# Mutating an antibody Fv against a germin-like protein

The target is a germin-like protein: MALLQYPPGTVNPPHTHPRGTELLFIIEGTLEVGLVDTTNKLFTNVLYKGDIFAFPKGLVHFQINNDKYQTVTALAAFSSSNAGLVRLPNTLFNSSAPISDEVLEISFGVSGDVVKALRAQFA

The starting Fv, with each chain numbered sequentially: VH: QVQLQQSGPELVRPGVSVKISCKGSGYTFTSYYMHWVKQSHAESLEWIGVIFPGNGKANYNQKFKDKATMTVDISSSTAYLELARLTSEDSAIYYCARDDGYEADLQYWGQGTLVTVSS VL: DIVMTQTPKFLLVSAGDKVTITCKASQSVYKYFTWYQQKPGQSPKLLIYYASKRYTGVPDRFTGSGYGTDFTFTISTVQAEDLAVYFCQQLHGGKLTFGGGTKVEIK

Predicted structure:
């Protein structure tokens, strides 16, 4: 189990846990969560103190604290002691050996200037 | 209509404390953040802090942590700012301002309370 | 703590001129950037939030832009009633910081 804190106005960007399902329990504050399933359908919910939400193994999900002033505190439990973590923006734009500009430009349908700007956010 | 009515001007001696008020009306007092802002000159706004009347929790500007205390009385829909051990540097106009915590910041402002610390 | 640098400090302009005010944050702030107008003898008034969104009732001659550290506020065609001090404000880590203000006077 892990104690999580979401500072005001912050996002835990889209990520996956490849080897474990996550249960999230809200201790204090209000947290918006999102989950994208394998049909590319987005599910969102607003969680209040005492609420619980499950992020199924391998699915892309995120959390955002929309409150400008208060921190959200939550407890996470995983179905595995080694659930893993893939943070999608970091993997795409800040991998240790870079994914080529060409792959990213074609994949996203954007110019090299946009790719350069995105990489700069993660330096 | 949303209104923030502040208490009247204060003329005080150095070394004493003052407590000024901001009464909120026309909205649910416990659902919106209340801020306090100091204005020493026309070109000087300083954020003192924010309090949430719904739970009484507050964030302070570190500069004001030993000077200012923010409180609320939900039964009267009133926010308070207490300024301790006043000096001439505390002479200013003090504003309360409301925001919802999610979208636009300081949407509604009180009329201001002039505090004058005379030597 | 974030330091806000607002420039210029003073502008003397003619009616019809374009006014441009800039604010620079010492650290990146997302889009939580706000502009206020304070006319003489009045409380501050919210004009622009989220860097570029006009608050209800604000004329479209007032615009804002920016992301990260550099933010700009523009009055496209200044009017006599726009004589005021303008303040930027950022939000970071649950705390607000104001810029030093820009006094706009009309000839």
């Amino acid at each position: 189990m892990a104690l999580l804190q979401y500072p005001p106005g912050t996002v835990n960007p889209p990520h996956t846990h490849p080897r474990g399902t996550e249960l999230l329990f809200i201790i204090e504050g209000t947290l918006e969560v999102g989950l994208v399933d394998t049909t590319n359908k987005l599910f969102t919910n607003v969680l209040y103190k005492g609420d619980i939400f499950a992020f199924p193994k391998g699915l892309v999900h995120f959390q955002i604290n929309n409150d400008k002033y208060q921190t959200v505190t939550a407890l996470a439990a995983f179905s595995s002691s080694n659930a893993g973590l893939v943070r999608l923006p970091n993997t795409l734009f800040n991998s240790s050996a870079p994914i080529s500009d060409e792959v990213l430009e074609i994949s996203f349908g954007v110019s090299g200037d946009v790719v350069k700007a995105l990489r700069a956010q993660f330096a | 209509q949303v209104q923030l009515q502040q208490s009247g001007p204060e003329l005080v001696r150095p070394g004493v404390s003052v407590k000024i008020s901001c009464k909120g009306s026309g909205y649910t007092f416990t659902s919106y953040y209340m801020h306090w802002v100091k204005q020493s000159h026309a070109e000087s706004l300083e954020w003192i802090g924010v309090i949430f009347p719904g739970n009484g929790k507050a964030n302070y500007n570190q500069k004001f942590k030993d000077k200012a205390t923010m409180t609320v009385d939900i039964s009267s829909s009133t926010a308070y700012l207490e300024l301790a051990r006043l000096t001439s540097e505390d002479s200013a106009i003090y504003y309360c301002a409301r925001d919802d915590g999610y979208e636009a910041d300081l949407q509604y402002w009180g009329q201001g309370t002039l505090v004058t610390v005379s030597s | 703590d974030i330091v806000m640098t607002q420039t210029p400090k003073f502008l003397l302009v003619s009616a019809g001129d374009k006014v441009t005010i800039t604010c620079k944050a010492s650290q990146s702030v997302y889009k939580y950037f706000t502009w206020y107008q304070q006319k003489p003898g009045q409380s501050p008034k919210l004009l622009i939030y989220y860097a570029s969104k006009r608050y209800t009732g604000v004329p479209d001659r007032f615009t804002g832009s920016g992301y990260g550290t550099d933010f700009t506020f523009t009055i496209s065609t200044v009017q006599a009633e726009d004589l005021a001090v303008y303040f930027c404000q950022q939000l970071h880590g649950g705390k607000l910081t104001f810029g030093g203000g820009t006094k706009v006077e009309i000839k």

All structures here are computed rather than measured, so every effect on binding is a prediction.

## The loops around target K68 and Y69

Heavy-chain A58->T + heavy-chain A104->G + light-chain G93->L improves on the starting design. Agree or disagree?

Agree: it is predicted to bind better, and all three mutations carry forward. Heavy-chain position 58 makes no lasting contact either way, while light-chain L93 newly grazes target P7, P8, T10 and K68.

Target K68 changes partners. It loses hydrogen bonds to the heavy-chain backbone at 103 and 104 and a salt bridge to heavy-chain D105. It gains backbone hydrogen bonds with heavy-chain Y102 and light-chain G94, plus packing against light-chain Y32. Glycine's flexibility may permit this rearrangement, but no mutation is isolated.

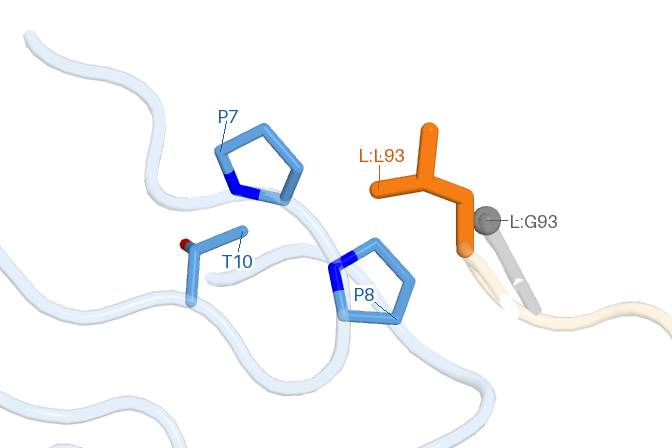
Light-chain G93->L, old in gray and new in orange, beside target P7, P8 and T10 in blue. The close-ups each come from a single predicted structure, whose polar contacts are dashed; a bond that most other predictions lack is treated as absent in the text.

Does light-chain L96->I make a better or a worse binder?

Neither: predicted binding stays comparable, so leucine remains. Both isomers are hydrophobic and only brush target Y69.

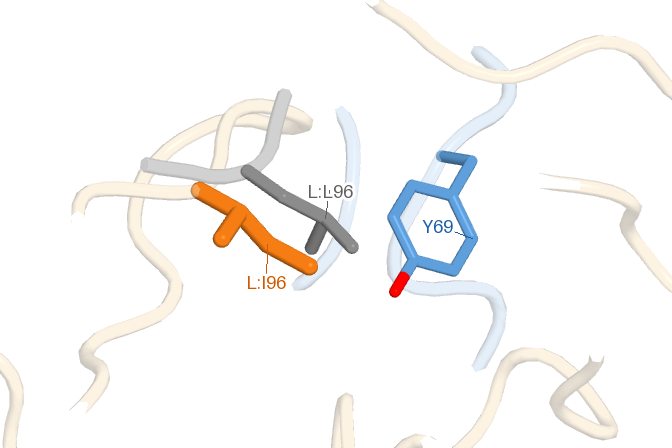
Light-chain L96->I beside target Y69.

Is heavy-chain G101->S + light-chain L93->F tolerated without loss of affinity?

No, predicted affinity falls sharply. Light-chain F93 rests against target T10, but heavy-chain positions 101 and 102 both lose their backbone hydrogen bonds to target K68. Glycine may allow a loop shape that serine disfavors, though phenylalanine could share the blame.

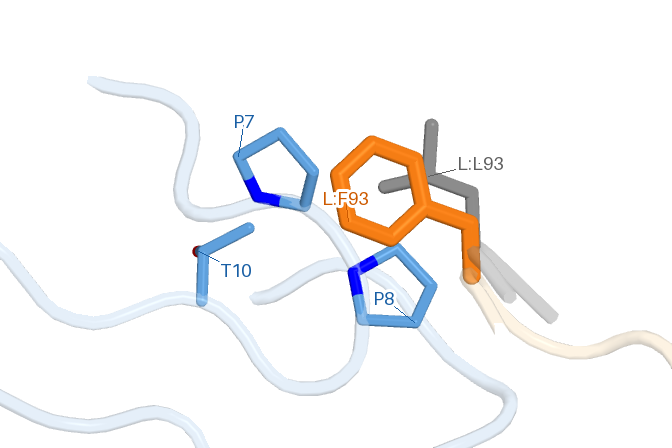
Light-chain L93->F beside target P7, P8 and T10.

## Target Q70 and its neighbors

Heavy-chain N55->H beats the best design so far. Agree or disagree?

Disagree; it is predicted to bind worse. Histidine preserves the hydrogen bond to target Q70, but heavy-chain N59 loses its bond to the backbone of target Y69. The larger ring may shift its neighbors.

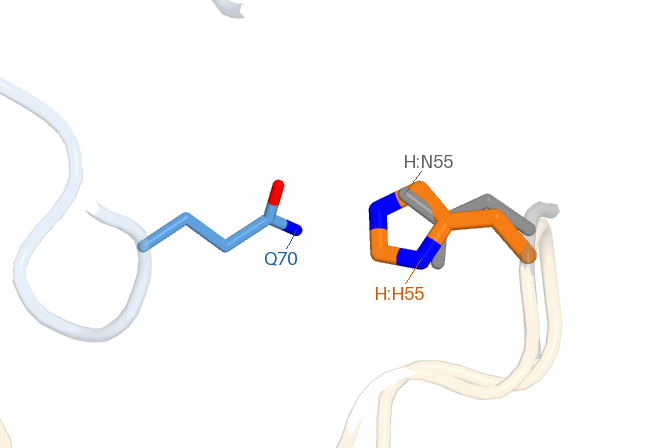
Heavy-chain N55->H beside target Q70.

Would you expect heavy-chain Y33->F + V50->P to strengthen or weaken binding?

It is predicted to weaken binding greatly, and no reliable complex emerges. Heavy-chain Y33 ordinarily hydrogen-bonds to target D67 and Q70, while heavy-chain V50 lies against target Y69. Phenylalanine lacks the hydroxyl and proline constrains the backbone, so either could be responsible.

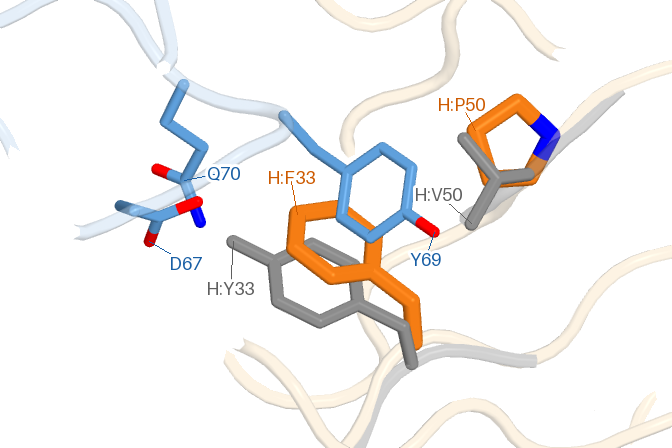
Heavy-chain Y33->F + V50->P, laid onto the earlier design's pose, with target D67, Y69 and Q70.

Does affinity survive heavy-chain F52->Y + K57->N + G101->E?

No, the predicted loss is large, and the binding arrangement becomes uncertain. Beforehand, heavy-chain F52 grazes target Q70, heavy-chain K57 forms a salt bridge with target E28, and heavy-chain G101 bonds to target K68. Removing the positive charge and crowding the glycine site are both plausible costs.

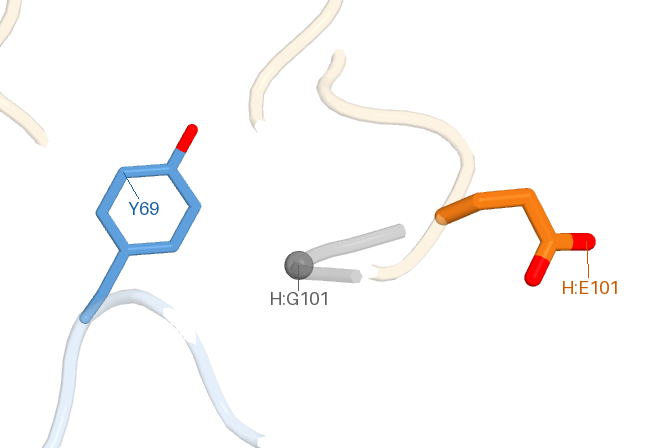
Heavy-chain G101->E, laid onto the earlier design's pose, with target Y69.

Heavy-chain Y33->P + light-chain L91->D gives a better binder. Agree or disagree?

Disagree; modeled binding is far worse, with no dependable placement of the Fv. Proline cannot supply tyrosine's hydrogen bonds to target D67 and Q70. Aspartate puts a charge where leucine nestles against target K68 and Y69, which may also hurt.

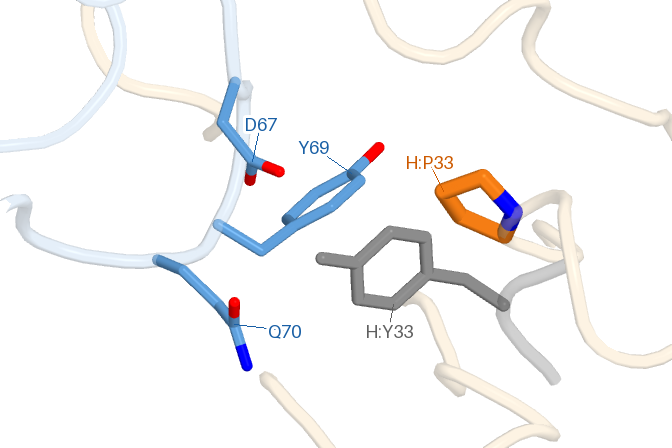
Heavy-chain Y33->P beside target D67, Y69 and Q70.

## The light-chain CDR3 side

Is the binder better or worse with heavy-chain N55->E + light-chain L93->F + light-chain G94->Y?

Far worse, by prediction, and the new contacts cannot be trusted. The mutations alter a hydrogen-bond partner of target Q70, the leucine near target P7 to T10, and a glycine bonded to target K68's backbone. Adjacent aromatic rings might overcrowd the light-chain loop.

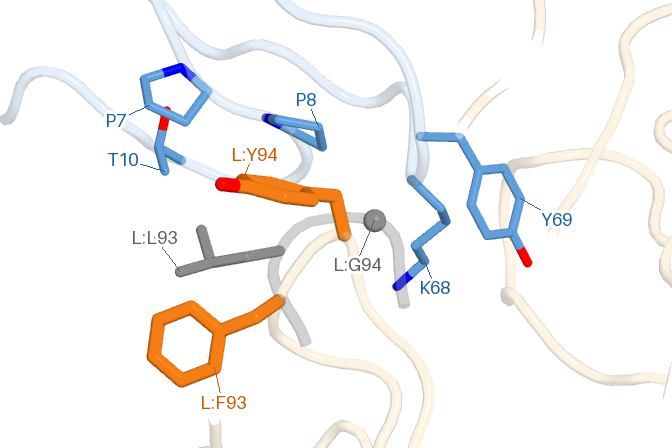
Light-chain L93->F + G94->Y beside target P7, P8, T10, K68 and Y69.

Can the Fv accept heavy-chain N55->T + heavy-chain G104->M + light-chain G94->L without losing affinity?

No, computed affinity drops steeply, leaving no convincing pose. Threonine may not reach target Q70 as asparagine does. Large side chains also replace glycines beside target Y69 and K68, where space is probably limited.

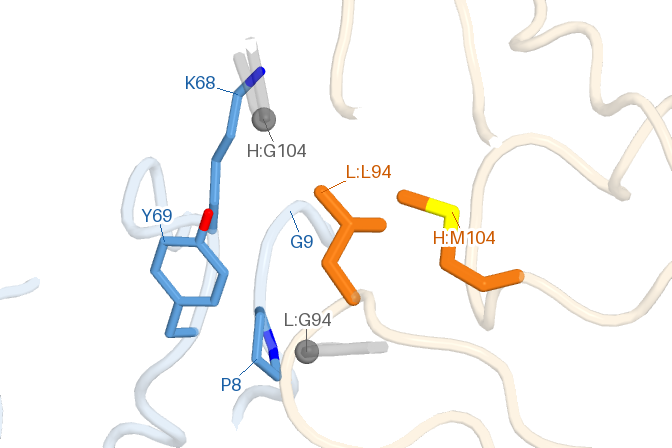
Light-chain G94->L + heavy-chain G104->M beside target P8, G9, K68 and Y69.

Heavy-chain N55->A + light-chain L93->N outperforms the best design so far. Agree or disagree?

Disagree; it is predicted to bind much worse. Alanine loses the hydrogen bond to target Q70, and asparagine loses leucine's glancing contacts. Heavy-chain N59 and light-chain G94 also release the backbones of target Y69 and K68, respectively, suggesting that the disruption spreads.

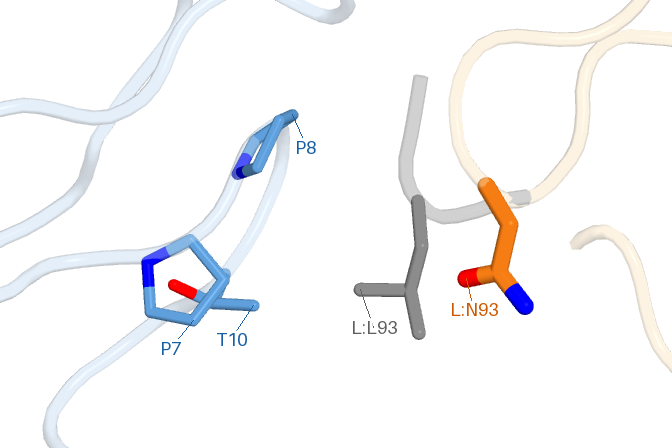
Light-chain L93->N beside target P7, P8 and T10.

Does light-chain L91->V turn this into a better or a worse binder?

A better binder is predicted, and valine carries forward. It still sits against target K68 and Y69, while light-chain L96 now closes on target Y69 and heavy-chain Y33 on target D67. The shorter hydrophobic side chain may let the target loop settle more snugly.

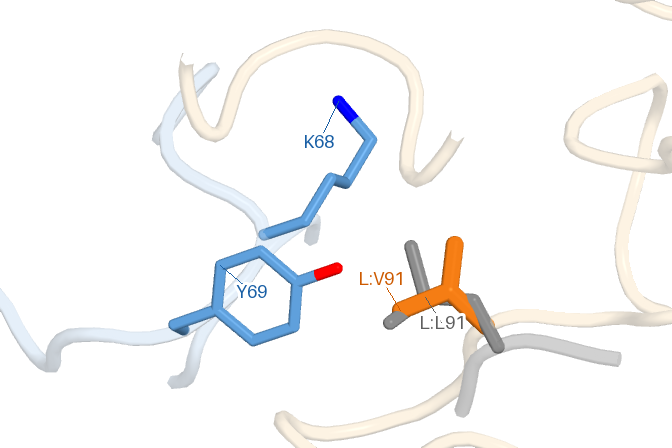
Light-chain L91->V beside target K68 and Y69.

## The pocket for target Y69 and its rim

Is heavy-chain D99->Y + light-chain L93->R tolerated without loss of affinity?

No, predicted binding is far weaker, and the complex is poorly defined. Heavy-chain D99 normally hydrogen-bonds to target Y69 and presses against it, so a bulky ring may obstruct that fit. Arginine could also be unwelcome near positively charged target K68.

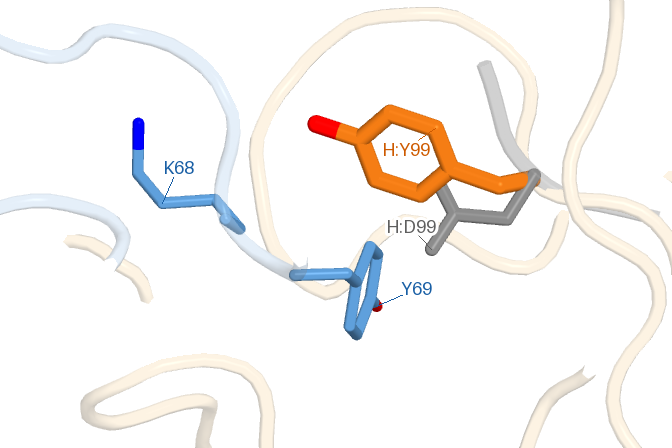
Heavy-chain D99->Y, laid onto the earlier design's pose, with target K68 and Y69.

Heavy-chain E103->Y + light-chain L96->I improves on the best design so far. Agree or disagree?

Agree: modeled binding is better, and both mutations carry forward. Heavy-chain position 103 still skims target K68, and light-chain position 96 still lies against target Y69, so the contacts do not explain the gain. Isoleucine's earlier neutral result hints at a role for tyrosine, but that trial lacks light-chain V91.

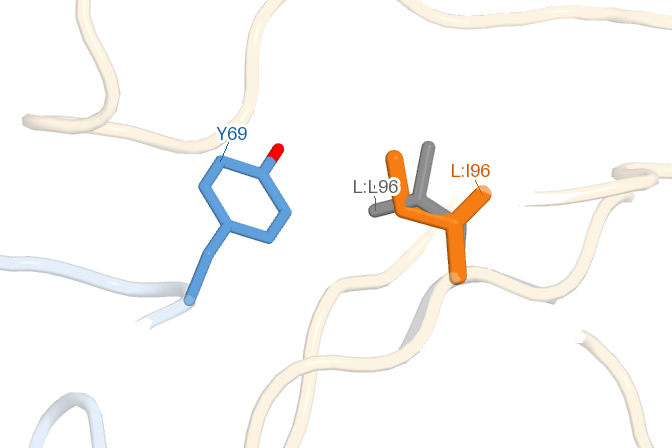
Light-chain L96->I next to target Y69.

Does heavy-chain Y33->F + light-chain L93->W + light-chain G94->L help or hurt binding?

It is predicted to hurt badly, with no trustworthy pose. Phenylalanine removes the hydroxyl from a hydrogen-bond partner of target D67 and Q70. The light-chain mutations add bulk where the loop meets target K68, another possible cause.

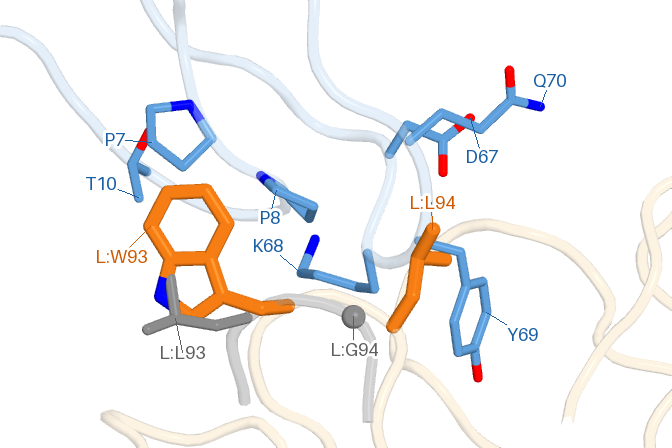
Light-chain L93->W + G94->L, laid onto the earlier design's pose, with target P7, P8, T10 and D67 to Q70.

Is affinity preserved with heavy-chain G104->S + light-chain I96->F?

No, predicted affinity is much lower. Serine adds a hydrogen bond to target Y69, which glycine only brushes, and phenylalanine contacts that ring as isoleucine does. These contacts leave the loss unexplained, although enlarging both residues may strain the fit.

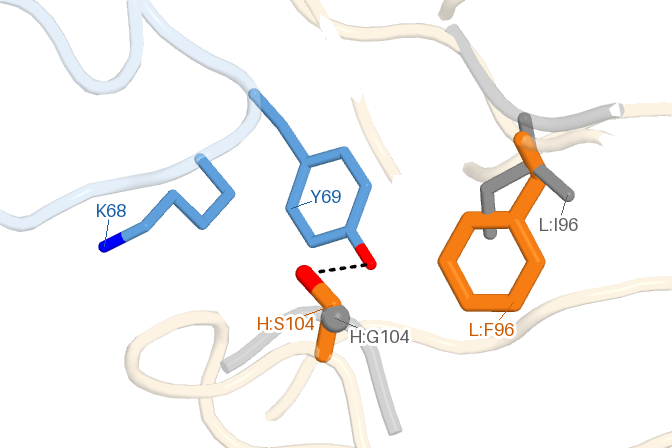
Heavy-chain G104->S + light-chain I96->F beside target K68 and Y69.

## The whole interface

The best design overall combines heavy-chain A58->T + E103->Y + A104->G with light-chain L91->V + G93->L + L96->I. It is predicted to bind far better than the start, through a confidently modeled interface.

Its sequence is: VH: QVQLQQSGPELVRPGVSVKISCKGSGYTFTSYYMHWVKQSHAESLEWIGVIFPGNGKTNYNQKFKDKATMTVDISSSTAYLELARLTSEDSAIYYCARDDGYYGDLQYWGQGTLVTVSS VL: DIVMTQTPKFLLVSAGDKVTITCKASQSVYKYFTWYQQKPGQSPKLLIYYASKRYTGVPDRFTGSGYGTDFTFTISTVQAEDLAVYFCQQVHLGKITFGGGTKVEIK

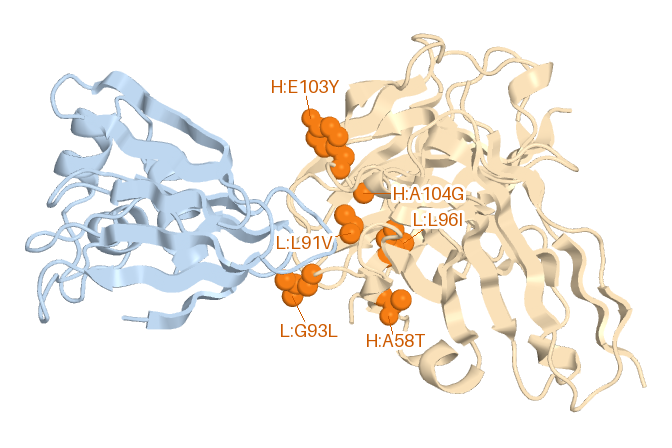
The final complex, with the target pale blue, the binder pale orange and the changed side chains as orange spheres.

The predictions favor a binder that surrounds the target loop from N66 to Q70. For target Y69, that means hydrophobic walls (heavy-chain V50, light-chain V91 and I96) and polar partners (heavy-chain H35, N59 and D99). Target K68 is held by light-chain Y32 and the backbones of heavy-chain G101 and Y102 and light-chain G94. Heavy-chain Y33 and N55 hydrogen-bond to target Q70, and heavy-chain K57 offers a positive charge to target E28.

Single mutations support valine over leucine at light-chain 91 and asparagine over histidine at heavy-chain 55. Less directly, combined mutations favor keeping heavy-chain Y33 and D99, leucine at light-chain 93, and glycine at heavy-chain 101 and 104 and light-chain 94. The predictions disfavor stripping away polar partners or adding bulk to the pocket for target Y69, even when a new hydrogen bond appears.